# Minibinder variants against a Rhizobium DUF1476 family protein

Target, a DUF1476 family protein from Rhizobium: MADLGDRKKAMEDQYFQDAERSIKLKSRMDKLLAQWIAGLIGRDDVAGYGAEITDARFKGGGDAGVLSKTISDLQAAGQNVSEQDVAAKMSEFLVEAAGQP

Starting binder: MKKKKFSKKFRYSLFRELKEYAKKDFPDVDYKYGLFIIFMFAYYFLKEKEKEGFPSEKKVKKAAIKKYKKNKKDLGEIFKNYASYHFYEDYDID

A model of the two together, with the target as the first chain:
């Protein structure tokens, strides 16, 4: 029963699954990051801030866009949080996201 | 409370259709990495429809493709940026 069309679909499905898992992990990380940054900048609408982070991920080339946006928001709020600190928190949140079921 | 979710079969049928549109629209994009943005677009579109509620999977798929076509130019610019990063594998390594 396996023909070239079936094998191509199975390979694509595996690729889709891997990509989807990665996107899900990044989505979880972004939500954790949004909670942390929103608290630092006094933003009450955490879900809305999370949507802004997701937008930055799309427009800014992934993690780099998220980092750039959050640094800008921290600076605008007068917070003395370095780029290294934000990147470290992103890594911590990614590990935390990967541990979720 | 558990929300109603799109089936794996449906989600991957959408990913496949959008992949084919993107390959036609952006033939120079690195297939392995450049299509991740299309899958991210589809992922978030479907999550939003799960939140809103959806009338049928057929209508959701048509809406997703329509939104892709409407935003095609912006997605093309994002593809260019995406190709300059080793994005999800680089960020999975801590």
């Amino acid at each position: 029963m396996a023909d070239l069309g079936d094998r191509k679909k199975a390979m694509e499905d595996q690729y889709f699954q891997d990509a989807e898992r990665s996107i899900k992990l990044k989505s979880r990380m972004d939500k954790l990051l949004a909670q942390w940054i929103a608290g630092l900048i006094g933003r009450d609408d955490v879900a809305g801030y999370g949507a802004e982070i997701t937008d930055a991920r799309f427009k800014g080339g992934g993690d780099a866009g998220v980092l750039s946006k959050t640094i800008s928001d921290l600076q605008a709020a007068g917070q003395n949080v370095s780029e290294q600190d934000v990147a470290a928190k992103m890594s911590e949140f990614l590990v935390e996201a990967a541990g979720q079921p | 409370m558990k929300k109603k979710k799109f089936s794996k079969k449906f989600r991957y049928s959408l990913f496949r259709e959008l992949k084919e549109y993107a390959k036609k629209d952006f033939p120079d994009v690195d297939y392995k990495y450049g299509l991740f943005i299309i899958f991210m677009f589809a992922y978030y579109f479907l999550k939003e429809k799960e939140k809103e509620g959806f009338p049928s999977e057929k209508k959701v798929k048509k809406a997703a493709i329509k939104k892709y076509k409407k935003n095609k130019k912006d997605l093309g610019e994002i593809f260019k940026n995406y190709a300059s990063y080793h994005f999800y594998e680089d960020y999975d390594i801590d």

All structures and effects described here are computed, not measured in the laboratory.

## The surface around target F58 and I23

In trial 1, I78N is predicted to improve binding. On binder helix 3, I78 rests against target F58 and K59. The asparagine still touches F58 and hydrogen bonds to its backbone, while the binder shifts and brings its I37 onto F58 too. Either the polar side chain or the new seating may explain the gain. I78N enters the parent sequence, the best design so far, on which each trial builds.

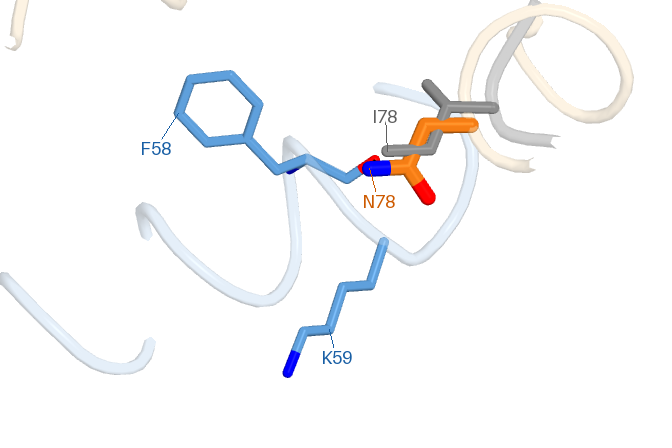
I78N beside target F58 and K59, with the old side chain in gray, the new one in orange and target residues in blue. These views use one predicted model apiece and draw its polar contacts as dashes; the text counts only contacts that most of the models share.

Trial 2, M40S, is predicted to impair binding severely. M40 extends from binder helix 2 to target I23, R57 and F58. Serine keeps I23 and F58 but loses R57, and is probably too small to fill this largely nonpolar space. A contact gained between binder Y85 and target G61 does not compensate.

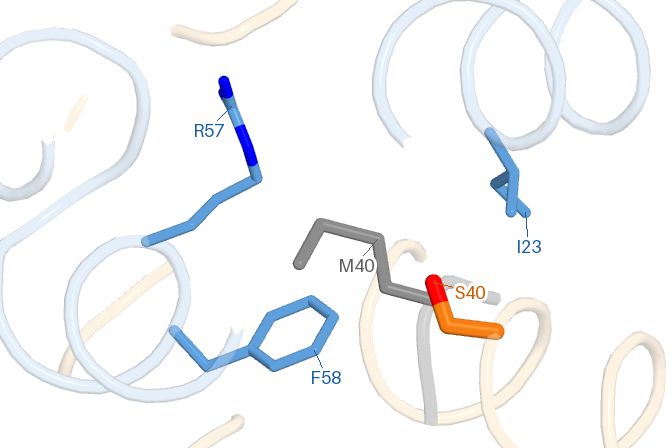
M40S with target I23, R57 and F58.

F36M, in trial 3, is predicted to improve binding. On binder helix 2, the phenylalanine lies against target S22 and I23, whereas methionine meets A19 and I23. A flexible chain may fit this helix surface better than a rigid ring, and both its partners are now nonpolar. The substitution is carried forward.

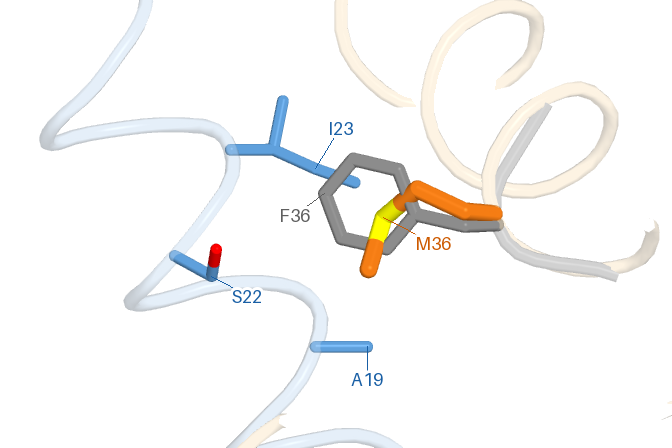
F36M with target A19, S22 and I23.

## Contacts along the three binder helices

Trial 4 introduces K8Y, which is predicted to impair binding greatly. K8, on binder helix 1, only grazes target Q17. Tyrosine hydrogen bonds to target D13 and leans on F16 and Q17, but the binder moves. Its Y12 loses target Q17 and the hydrogen bond to target E20, and its F15 also leaves that glutamate. The added ring seems to displace better contacts than it makes.

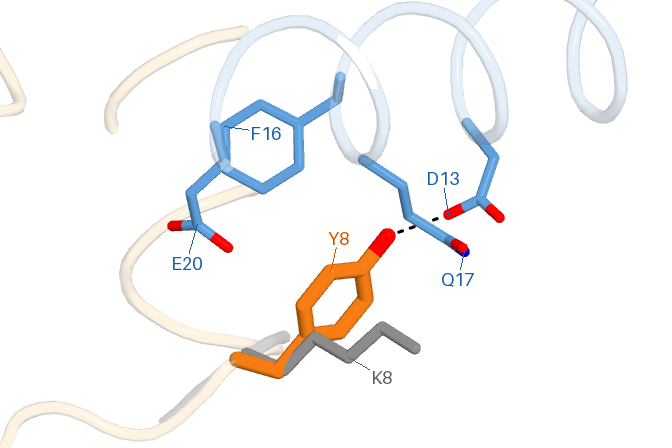
K8Y with target D13, F16, Q17 and E20.

In trial 5, N78S is predicted to impair binding sharply. In the current parent sequence, N78 sits against target F58 and K59 without its earlier hydrogen bond. Serine makes that bond to the F58 backbone but gives up the packing, which suggests that covering this surface matters more than the bond alone.

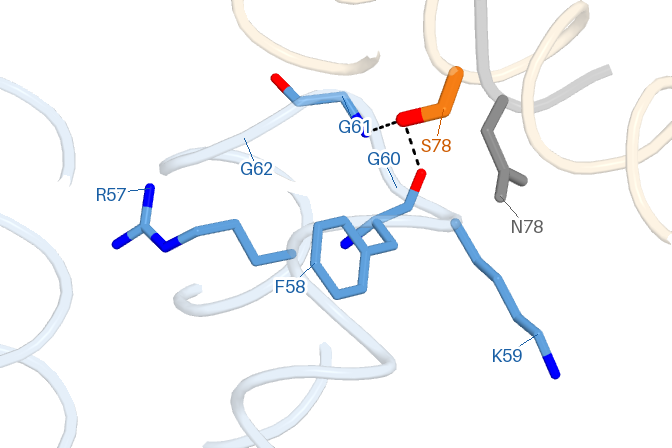
N78S with the target stretch from R57 to G62.

Y43S, the substitution in trial 6, is predicted to impair binding heavily. Y43 on binder helix 2 covers target I23 and K24, while serine reaches only I23. As the binder settles differently, it gains some contacts, but its Y44 loses a hydrogen bond to target S27, and its Y82 and Y85 leave target G61 and A64. The large ring probably helps set the binder's position.

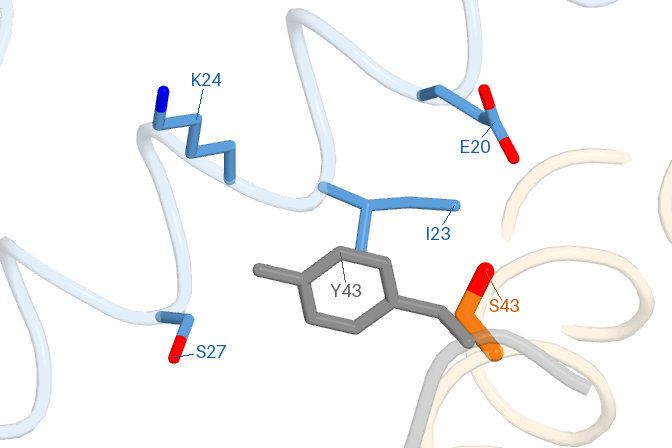
Y43S with target E20, I23, K24 and S27.

Trial 7 tests F39A, and it is predicted to impair binding by a wide margin. From binder helix 2, F39 nests among target Y15, F16 and A19, whereas alanine merely brushes A19 and I23. The binder shifts, its I37 leaves target F58, and its Y44 no longer hydrogen bonds to target S27. New contacts elsewhere apparently cannot replace the aromatic packing.

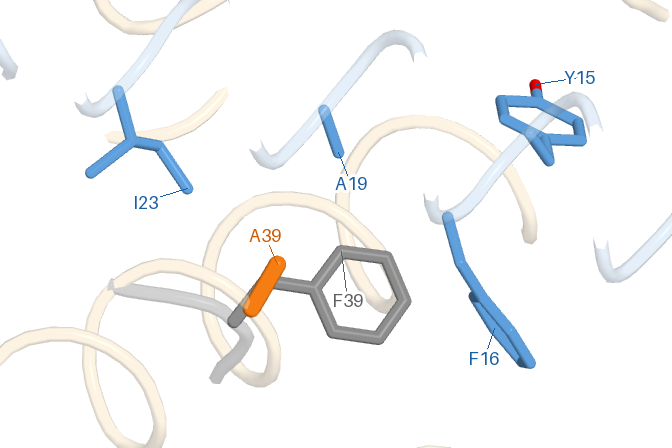
F39A with target Y15, F16, A19 and I23.

## The periphery and the charged face of binder helix 1

In trial 8, I93M is predicted to leave binding essentially unchanged. I93, in the binder's tail, skims target S22, and methionine lies against target Y15 instead. This peripheral contact seems to add little, and the parent sequence keeps isoleucine.

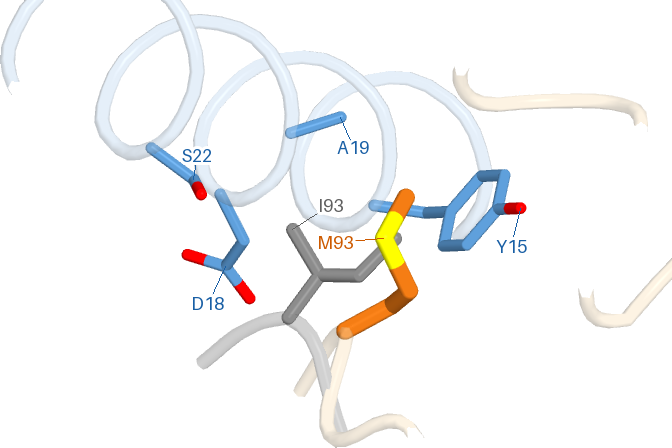
I93M with target Y15, D18, A19 and S22.

Trial 9, F79L, is predicted to improve binding. Neither side chain at this position on binder helix 3 touches the target consistently, so the contacts do not explain the result. An effect on the binder's own packing is possible. F79L joins I78N and F36M in the parent sequence.

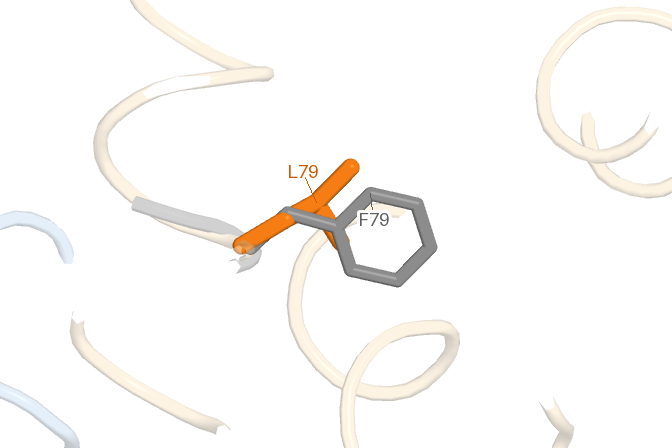
F79L, with no target residue near enough to draw.

K19T, in trial 10, is predicted to impair binding strongly. K19 on binder helix 1 forms a salt bridge with target E12 and lies along target F16. Threonine, short and uncharged, does neither. Binder E20 is no longer near the like charge of target E12, and binder L35 and F39 gain packing, but these benefits appear too small to offset the loss.

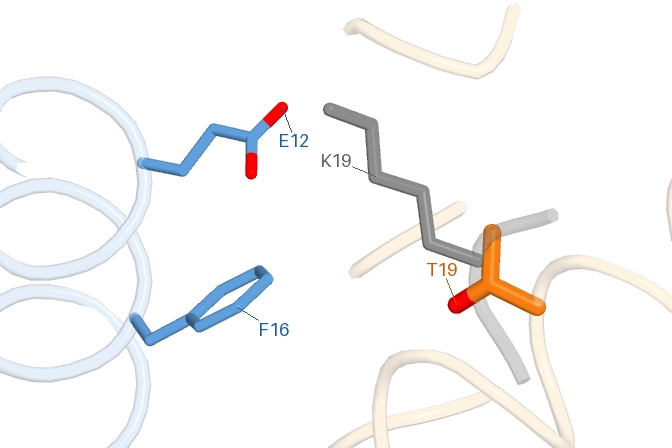
K19T with target E12 and F16.

Trial 11 makes the substitution R11E, which is predicted to impair binding drastically. R11 on binder helix 1 rests against target E20 and forms a salt bridge with it. The variant cannot be placed reliably on the target, so its contacts are unknown. Repulsion between the two glutamates is a likely cause.

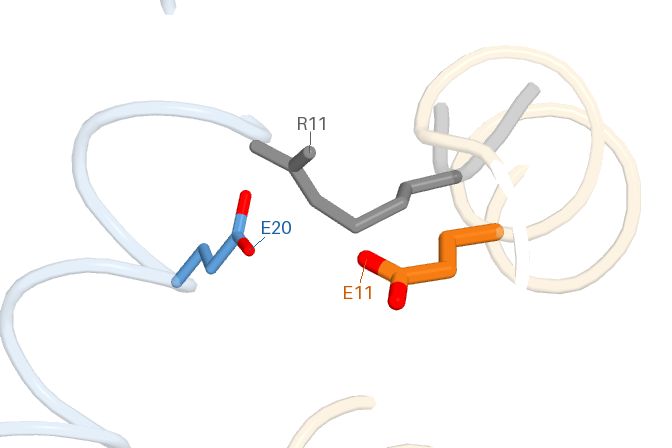
R11E with target E20.

## The nonpolar centre and the binder's tail

Trial 12 repeats M40S in the updated parent sequence, where it is again predicted to impair binding severely. Of the methionine's target partners, I23, R57 and F58, serine retains only F58, and the binder changes position. The substitutions adopted since trial 2 do not seem to make the long side chain dispensable.

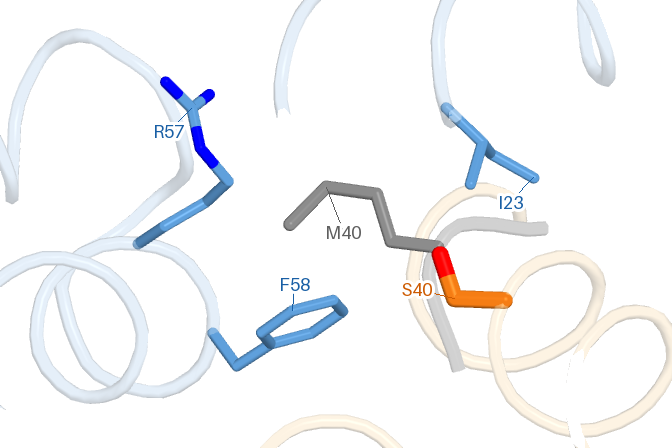
M40S with target I23, R57 and F58.

For I93V, in trial 13, no appreciable change in binding is predicted. In this background neither isoleucine nor valine has a lasting contact with the target, which fits a tail that contributes little. The substitution is not kept.

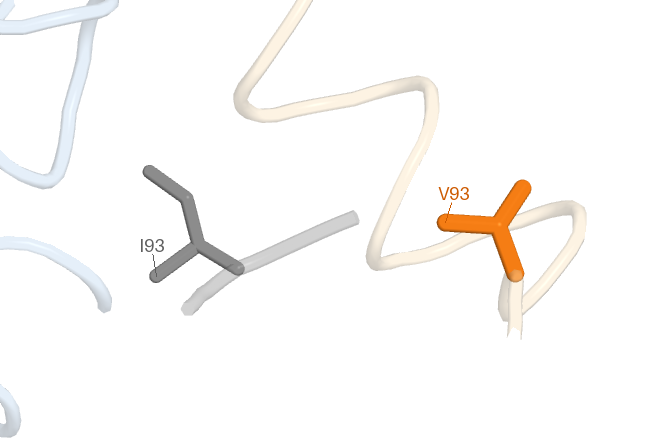
I93V, with the old binder overlaid on the new pose and no target residue near enough to draw.

In trial 14, M40E is predicted to impair binding greatly. Glutamate touches target I23 and F58 but loses R57, forming no salt bridge despite the opposite charge. The binder shifts, and its I37 and N78 stop packing against target F58, although N78 gains a hydrogen bond to that residue's backbone. Together with the serine results, this suggests that position 40 needs nonpolar character as well as length.

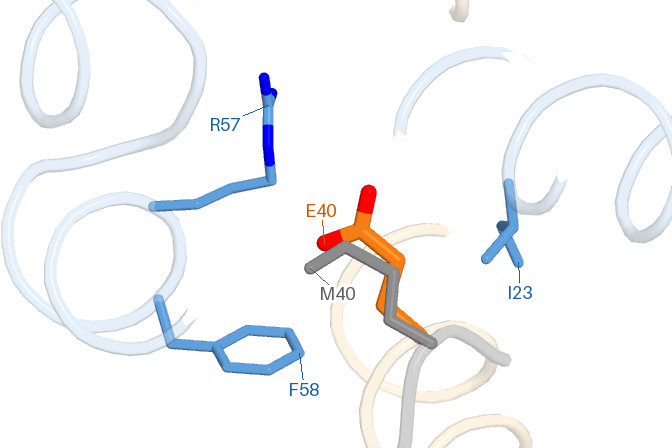
M40E with target I23, R57 and F58.

Trial 15, I93L, is predicted to leave binding about the same. Like the isoleucine it replaces, leucine makes no persistent contact with the target, and I93 stays. The position appears tolerant, though only nonpolar residues are tried there.

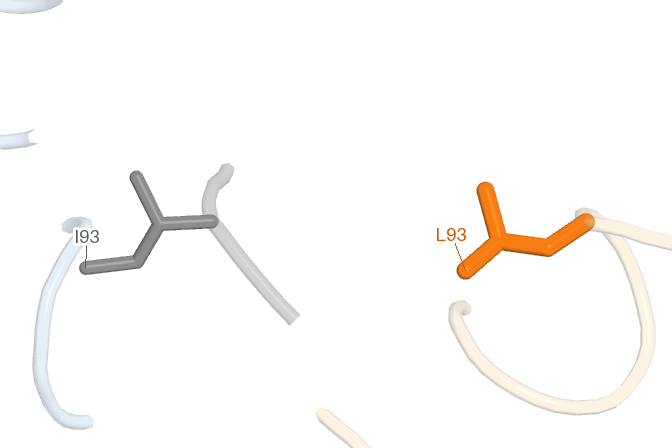
I93L, with the old binder superimposed on the new pose and no target residue close enough to show.

F15L, in trial 16, is predicted to impair binding. F15 on binder helix 1 spans target F16 and E20. Leucine holds only F16, and binder Y12 loses its hydrogen bond to target E20. The broader ring may both cover more surface and steady its neighbour, so F15 remains.

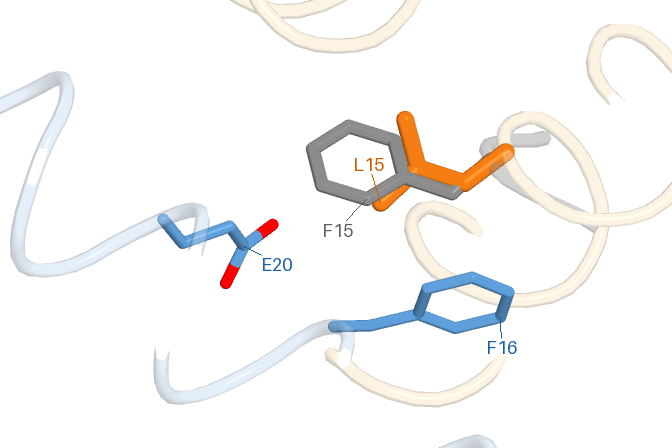
F15L with target F16 and E20.

## The interface as a whole

The best design of the series carries F36M/I78N/F79L. Together these substitutions are predicted to improve binding greatly over the starting binder, and the interface is modelled with confidence.

Final sequence: MKKKKFSKKFRYSLFRELKEYAKKDFPDVDYKYGLMIIFMFAYYFLKEKEKEGFPSEKKVKKAAIKKYKKNKKDLGENLKNYASYHFYEDYDID

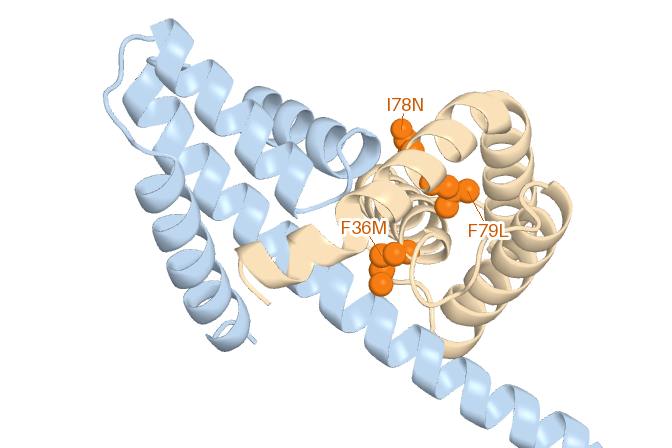
The whole final complex, with the target in pale blue, the binder in pale orange and side chains that differ from the start as orange spheres.

Against this target, the predictions favor large nonpolar and aromatic side chains along binder helix 2. F39 supplies a ring beside target Y15 and F16, Y43 covers target I23 and K24, and M40 bridges target I23, R57 and F58. Methionine is preferred to phenylalanine at binder position 36. Binder I37 and Y44 also meet target F58, though neither is varied.

On binder helix 1, the predictions favor long, positively charged side chains at positions 11 and 19, facing target E20 and E12 respectively, and an aromatic ring at 15. On helix 3, they favor asparagine at 78, polar yet large enough to lie against target F58 and K59, and leucine at 79, for reasons the contacts do not reveal.

The predictions argue against shrinking binder residues 15, 19, 39, 40, 43 or 78, placing a negative charge at 11 or 40, or adding a tyrosine at 8, where new contacts come at the expense of existing ones.